Fitting a helical minibinder to a type 12 methyltransferase

A surface that mixes greasy and charged side chains poses an awkward chemical problem. A binder has to cover the nonpolar parts without stranding the polar ones, since any charge pulled out of water needs a new partner. This site, on a type 12 methyltransferase from Alphaproteobacteria, is such a surface: a short helix carrying both charges and a phenylalanine, with loops and strands alongside.

The target sequence is MELPFLSDRDFFENCPPQTLCSVCGSNEIRPFMLVGDKYYWTCNVCKARILSCKHWLSEEEELKYYQTHQNISSDPAYQKFAAQLALPILDKLVPNSSGLDFGCGPDSALSAILRQHGHNMTLYDPFFFPAKNSLKKTYDFIVCSEAAEHFHQPAKEFKKFNSLLNENGWLGIMTNFQTENARFKNWHYRRDPTHIVFYRKETFEVIGKQFRWTAYFPSRNVVIFQKI

The starting binder, 81 residues long, is GLTAKERRRISKFMEYFDEAKRKHPDFTLNLDGPQDESGMSQEEQGYARYLKEFFAVIMESAPPGNRPIIADLLKEYIRAR

Predicted structure:
């Protein structure tokens, strides 16, 4: 069974090998698609789509891009967007839970909403809040909004989340899930130069099984995990 | 003779095989049949699958007359390493 996008004969000569899926560690990583000049891999196990490292921006280039699209936490539209993750995870939390906002950006509406509901939020972002002490303690929950698609080493980040979560803790992730292959080429989310990993519902199901997390999918772009 | 594109693909195949061999000195690759994966790490299996799929692309893309030449060249490279 051969998809038309997997037959691109220039893929192998133009991309460094990716021998393992960066999300799940499987060796069943394969060419997925060439879109313009960009080469994408897929994993046959977790179905993640992964931009070849040939195309990754440098950290300096990533920061410049992030600085051009900064949101303000008081902006009602940004708060409405953040509520898509905030509301489902709030439904799971006990009062006064301790939380980590991983990849929070410069001014997190998500943390503002969660603090308003009585939770204690620690902020981490490799560019805007880089202090590593936040990664040396454990939390009742972690939220990861608009960050997982930027992970260079997603498996390492999920392993870190597991170690940072207290027993029975919650992990909420928001990212636009990839669905129809026919739409991938023209998908606005794919066209962002900082987006490396495109997750599917199946991808998060595999991640949940690997860590023994129970997975809930309250909407098409949000997964809530409980560590057990 | 071989085209410039065929030569570039052969060179990249050799480069990737060298990478696999450098990281895994006992790495083996069978282009004539199934790969014996017993005793191979996940990364070694990844290299073998990548290289075999690349070889299939090289063969599919080459004119039939060039295929034995390219196959013999790549097999000799693997054997010599």
């Amino acid at each position: 069974m051969e998809l038309p996008f997997l037959s691109d004969r220039d893929f192998f000569e133009n991309c460094p090998p990716q021998t393992l899926c960066s999300v799940c560690g499987s060796n069943e990583i394969r060419p997925f698609m060439l879109v313009g000049d960009k080469y994408y891999w897929t994993c046959n196990v977790c179905k993640a789509r992964i931009l070849s490292c040939k195309h990754w921006l440098s950290e300096e280039e990533e920061l410049k891009y992030y600085q051009t699209h900064q949101n303000i936490s008081s902006d009602p539209a940004y708060q409405k967007f953040a509520a898509q993750l905030a509301l489902p995870i709030l439904d799971k939390l006990v009062p006064n839970s301790s939380g980590l906002d991983f990849g929070c950006g410069p001014d997190s509406a998500l943390s503002a909403i969660l603090r308003q509901h009585g939770h204690n939020m620690t902020l981490y972002d490799p560019f805007f809040f880089p202090a590593k002490n936040s990664l040396k303690k454990t939390y009742d929950f972690i939220v990861c909004s608009e960050a997982a698609e930027h992970f260079h080493q997603p498996a390492k980040e999920f392993k870190k989340f597991n170690s940072l979560l207290n027993e029975n803790g919650w992990l909420g992730i928001m990212t636009n899930f990839q669905t129809e292959n026919a739409r991938f080429k023209n998908w606005h989310y794919r066209r962002d130069p900082t987006h490396i990993v495109f997750y599917r519902k199946e991808t998060f199901e595999v991640i949940g099984k690997q860590f023994r997390w129970t997975a809930y999918f309250p909407s098409r772009n949000v997964v809530i995990f409980q560590k057990i | 003779g071989l085209t410039a594109k065929e030569r570039r693909r052969i060179s990249k195949f050799m480069e990737y095989f060298d990478e696999a061999k450098r990281k895994h000195p006992d790495f083996t690759l069978n282009l004539d049949g199934p790969q014996d994966e017993s005793g191979m790490s996940q990364e070694e299996q990844g290299y073998a699958r990548y290289l075999k799929e690349f070889f299939a692309v090289i063969m599919e893309s080459a004119p039939p007359g060039n295929r034995p030449i390219i196959a013999d060249l790549l097999k000799e490279y693997i054997r010599a390493r």

Every structure and binding effect described here comes from computation, and none has been measured. A script chooses the mutations, and each design is built on and compared with the incumbent, the best design so far.

In the starting model, the binder's first helix sets Lys5, Arg8 and Arg9 against the target's Asp10 and Glu13. Its second helix lies across the target's Phe12 and reaches the loops bearing Pro17, Thr19 and Asn27. Both chains have an arginine at position 9, so ownership matters.

Tyr47→Asp, on the second helix, ranks far worse. The tyrosine rests against the target's Thr19, whereas the aspartate design yields no reliable complex to inspect. A short, charged side chain is probably a poor substitute for a ring that covers this loop. Tyr47 stays.

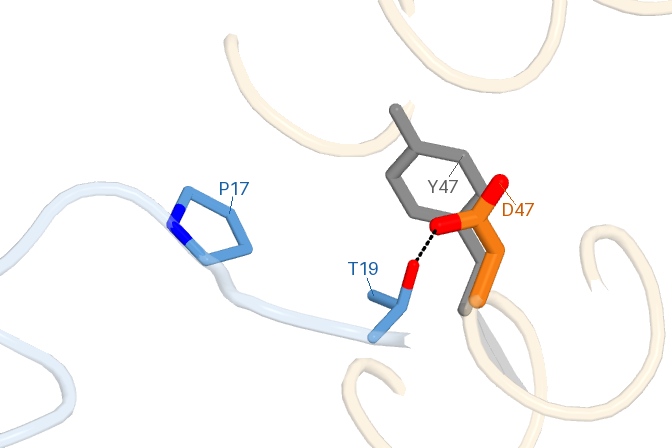
Tyr47→Asp beside the target's Pro17 and Thr19, with the old side chain in gray, the new one in orange and target residues in blue. Only one of the repeated predictions is pictured each time, with dashes for its possible hydrogen bonds; a bond that most other predictions lack is treated as absent in the text.

Glu53→Leu, farther along that helix, scores above the incumbent. The glutamate forms a salt bridge with the target's Arg30 but also lies against its Phe12. Leucine gives up the bridge and keeps the ring contact, suggesting that a nonpolar neighbor for Phe12 is worth more than the ion pair. The binder's Arg49 also stops crowding the like-charged Arg30. Leu53 is carried forward.

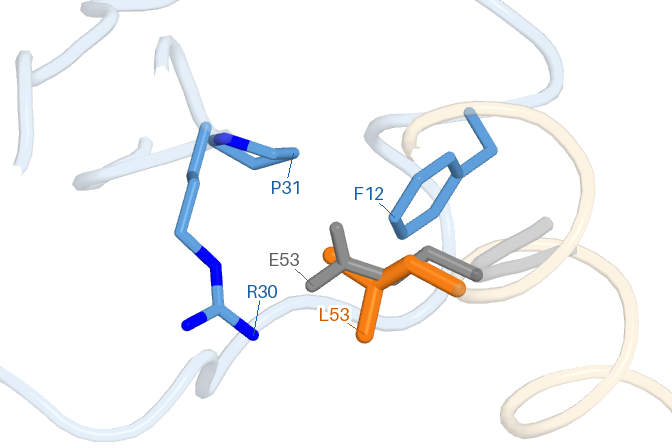
Glu53→Leu with the target's Phe12, Arg30 and Pro31.

With Phe54→Tyr, next door, predicted affinity falls. Phenylalanine touches the target's Phe12 and Glu13, but tyrosine touches only Phe12, and its hydroxyl finds no partner on the target. The binder's Lys5 and Arg9 lose salt bridges, and the two chains' Arg9 side chains draw close. The hydroxyl seems to disturb this charged cluster, and the mutation is dropped.

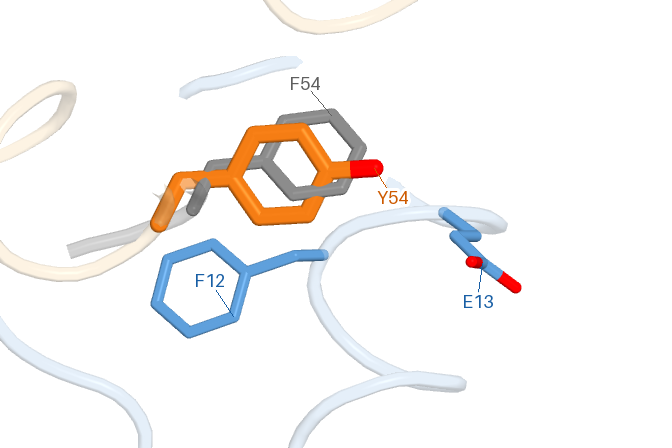
Phe54→Tyr with the target's Phe12 and Glu13.

Tyr47→Trp is expected to help. Both rings lie on the target's Pro17 and Thr19, and a few contacts elsewhere actually disappear, so the pattern of contacts does not explain the gain. The broader indole may simply cover the loop better, which would also fit the aspartate result. This design becomes the incumbent.

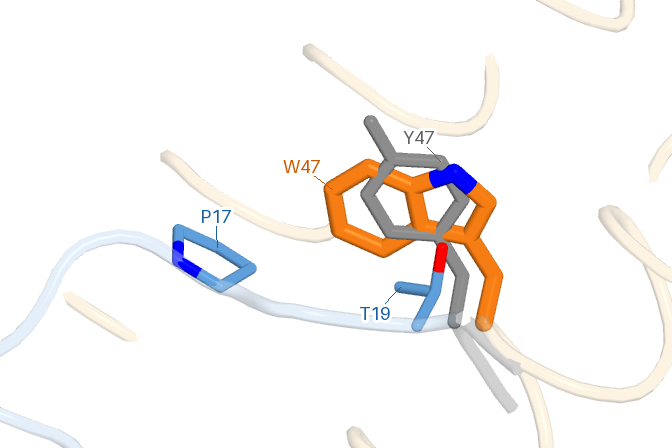
Tyr47→Trp with the target's Pro17 and Thr19.

Gln42→Thr/Phe54→Trp/Val57→Tyr, all on the second helix, ranks worse. Thr42 touches the target's Asn27 without glutamine's hydrogen bond. Trp54 reaches Glu13 as well as Phe12, and Tyr57 hydrogen-bonds to Glu13 and the backbone of the target's Arg9. However, the binder's Lys12 leaves Glu13, and its Tyr16 loses backbone hydrogen bonds to Phe12 and Cys15. The larger rings may displace the first helix, though no single mutation can be blamed. None is kept.

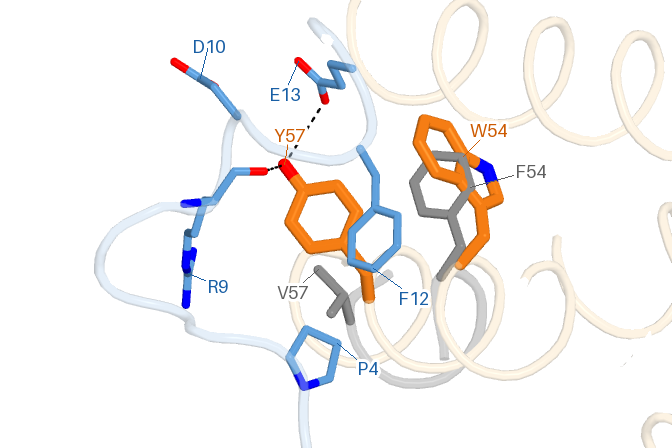
Phe54→Trp and Val57→Tyr with the target's Pro4, Arg9, Asp10, Phe12 and Glu13.

Gly46→Tyr/Tyr50→Ile/Ser61→Val scores far below the incumbent and is discarded. No dependable binding mode emerges. In the incumbent, Gly46 grazes the target's Thr19 and Asn27, Ser61 grazes its Arg9, and Tyr50 nestles among Phe12, Pro17, Thr19 and Trp41. Either adding bulk at the glycine or removing that central ring could account for the result.

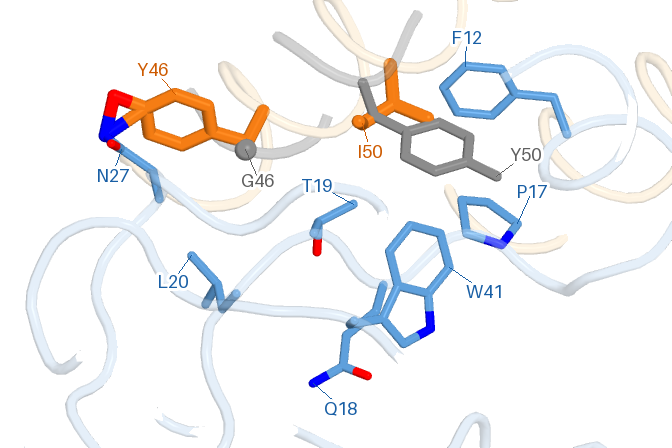
Gly46→Tyr and Tyr50→Ile amid the target's Phe12, Pro17, Thr19, Asn27 and Trp41.

Gln42→Asn/Gly46→His is expected to hurt badly, again leaving the binder without a credible placement. Shortening Gln42 could cost its hydrogen bond to the target's Asn27. But this design and the previous one both put a ring at position 46, hinting that the helix passes too close to the target's loops to allow one. Neither isolates that change, and the incumbent stands.

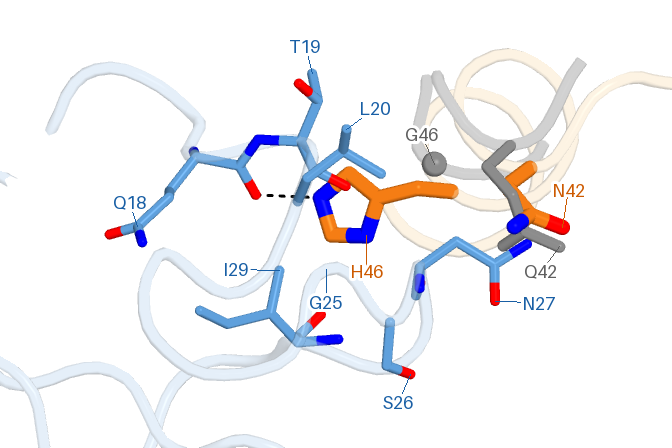
Gln42→Asn and Gly46→His near the target's Thr19, Leu20, Gly25 and Asn27.

For Lys5→His/Tyr50→Lys, predicted affinity falls. His5 loses lysine's salt bridge to the target's Asp10 and only brushes Glu13. Lys50 hydrogen-bonds to the backbone of the target's Asn27 and Ile29 and still touches Trp41, but abandons Phe12, Pro17 and Thr19. Uncovering that patch is a plausible cost, although it cannot be separated from the change at position 5. Both mutations are set aside.

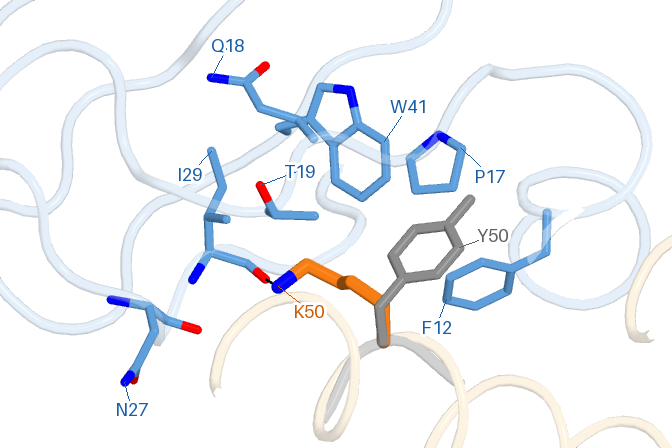
Tyr50→Lys with the target's Phe12, Pro17, Thr19, Asn27, Ile29 and Trp41.

Gln42→Arg ranks about level with the incumbent. The hydrogen bond to the target's Asn27 gives way to contact with its Leu20, while the binder's Arg49 picks up a salt bridge to Glu28. These exchanges apparently balance, and glutamine remains.

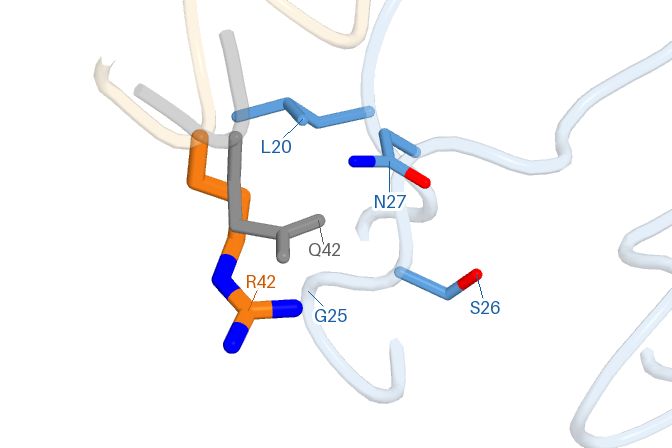
Gln42→Arg with the target's Leu20, Gly25, Ser26 and Asn27.

Gln42→Met likewise leaves predicted affinity essentially unchanged and is not adopted. Methionine leans on the target's Asn27 with no hydrogen bond. That bond therefore looks dispensable, perhaps because water serves equally well at this edge of the interface.

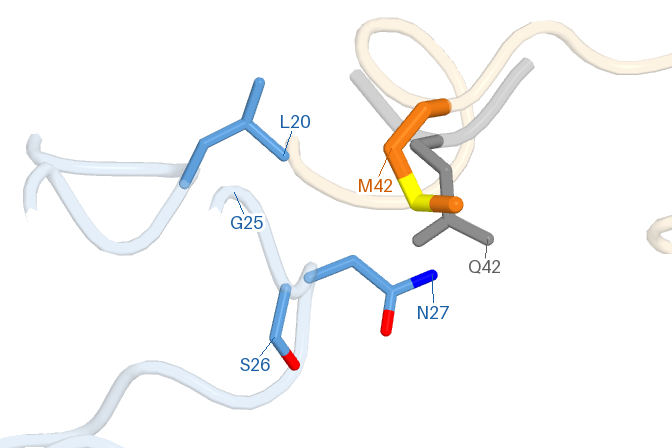
Gln42→Met with the target's Leu20, Gly25, Ser26 and Asn27.

Arg9→Ser/Phe54→Tyr ranks better. The binder's arginine had salt bridges to the target's Asp10 and Glu13; serine instead hydrogen-bonds to Glu13 and the target's Arg9. Tyr54 now rests on both Phe12 and Glu13 and hydrogen-bonds to the latter. The binder's Arg8 also gains a bridge to Glu13, while Lys5 loses its bridge to Asp10.

The same tyrosine ranked worse with arginine at binder position 9, so shrinking that residue may give the hydroxyl access to Glu13. Serine is never tried alone, and the two mutations go forward together.

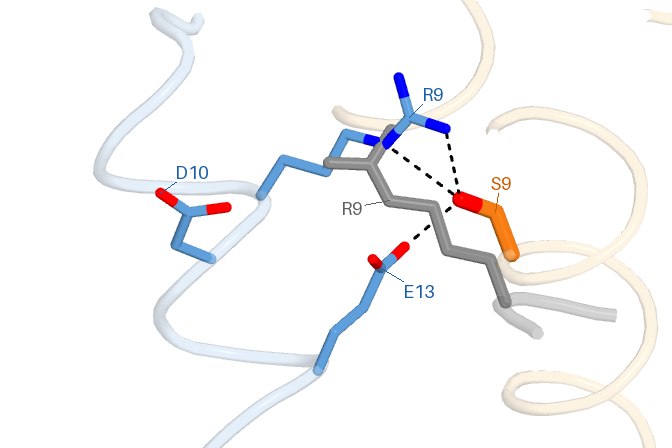
Arg9→Ser with the target's Arg9, Asp10 and Glu13.

Val57→Ser scores about the same as the new incumbent. Serine keeps valine's contacts with the target's Asp8, Arg9 and Phe12 but misses Pro4, and the binder's Arg8 and Lys12 let go of Glu13. Valine's nonpolar bulk seems to matter little here, though nothing is gained by replacing it, and it stays.

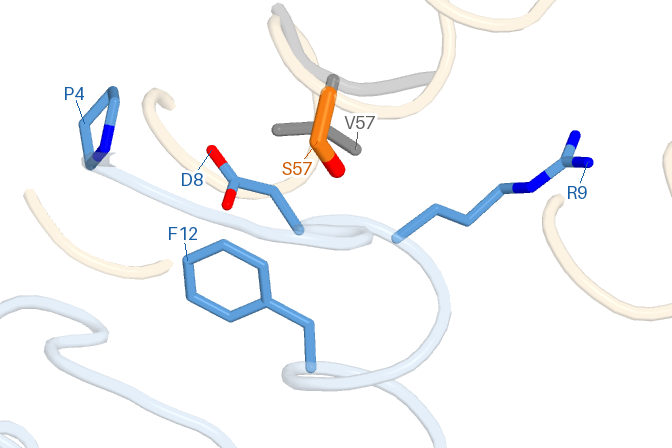
Val57→Ser with the target's Pro4, Asp8, Arg9 and Phe12.

Predicted affinity rises with Lys5→Glu/Tyr16→Trp/Asp72→Glu. Lys5 had been lying against the target's positively charged Arg9, making a backbone hydrogen bond; glutamate forms a salt bridge with it. Trp16 retains tyrosine's contact with Pro17 and its hydrogen bond to the Phe12 backbone, but loses the bond to Cys15. Position 72, on the third helix, has no lasting target contact either way. The charge reversal is an appealing explanation, but the credit belongs to the set, which is carried forward whole.

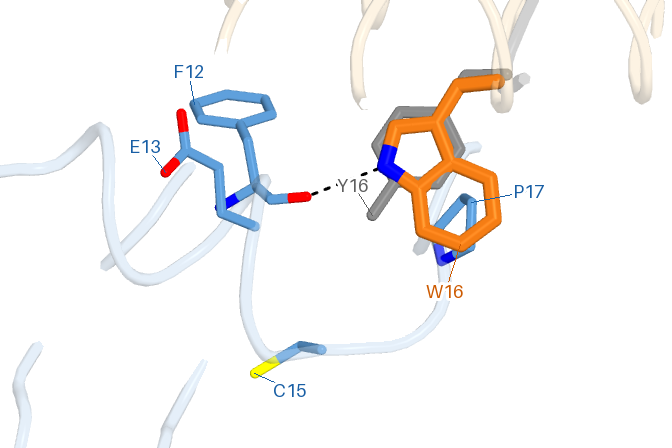
Tyr16→Trp with the target's Phe12, Glu13, Cys15 and Pro17.

Arg49→Glu/Tyr50→Trp ranks neither better nor worse. Glu49 turns an unfavorable approach to the target's Arg30 into a salt bridge, but surrenders arginine's hydrogen bonds to Asn27. Trp50 keeps tyrosine's contacts with Phe12, Pro17 and Thr19 and adds Trp41. Gains and losses may cancel, and the incumbent is retained.

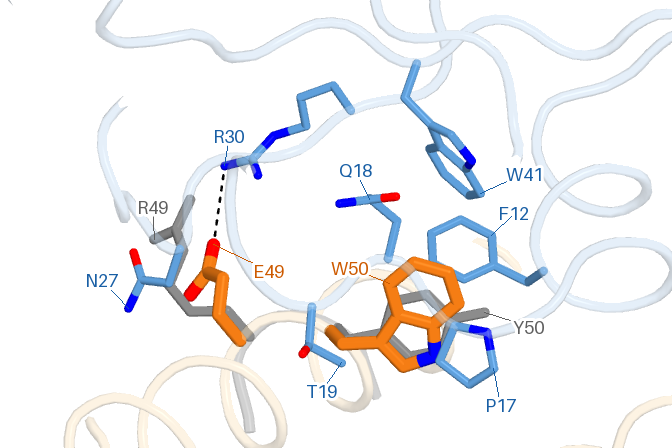
Arg49→Glu and Tyr50→Trp with the target's Phe12, Pro17, Thr19, Asn27, Arg30 and Trp41.

Ser9→Met is expected to hurt substantially. Methionine lies against the target's Arg9 and cannot replace serine's hydrogen bond to Glu13. The binder's Tyr54 also loses its hold on Glu13, hydrogen bond included. As with arginine, a long side chain at position 9 appears to keep the tyrosine from that partner. Serine stays.

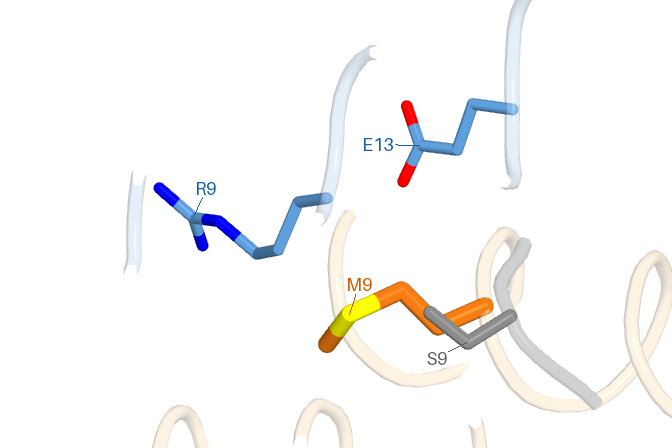
Ser9→Met with the target's Arg9 and Glu13.

The best design overall carries Lys5→Glu/Arg9→Ser/Tyr16→Trp/Tyr47→Trp/Glu53→Leu/Phe54→Tyr/Asp72→Glu. It ranks far better than the start, and its interface is predicted with confidence.

Its sequence is GLTAEERRSISKFMEWFDEAKRKHPDFTLNLDGPQDESGMSQEEQGWARYLKLYFAVIMESAPPGNRPIIAELLKEYIRAR

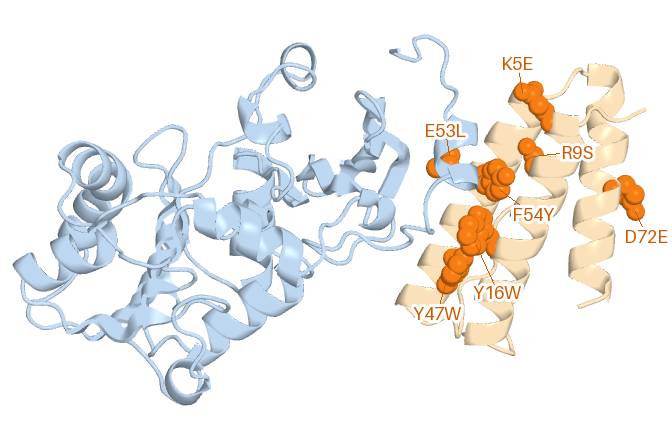
The final complex, with the target in pale blue, the binder in pale orange and the side chains that differ from the start as orange spheres.

Against this target, the predictions favor a nonpolar cover over Phe12, Pro17 and Thr19. On the binder, that means a large aromatic at 47, preferably tryptophan, an aromatic at 50, and leucine in preference to glutamate at 53. For the target's Glu13, they favor a small polar serine at binder position 9 paired with tyrosine at 54. The best model also sets Glu5 opposite the target's Arg9 and Trp16 on Pro17, though these are supported only as part of a group.

Binder position 42 tolerates arginine or methionine, and 57 tolerates serine. The predictions disfavor aspartate at 47 and a long side chain at 9 alongside Tyr54. On weaker evidence from combined mutations, they also argue against putting a ring in place of Gly46, removing the ring at 50, or enlarging 54 and 57 together.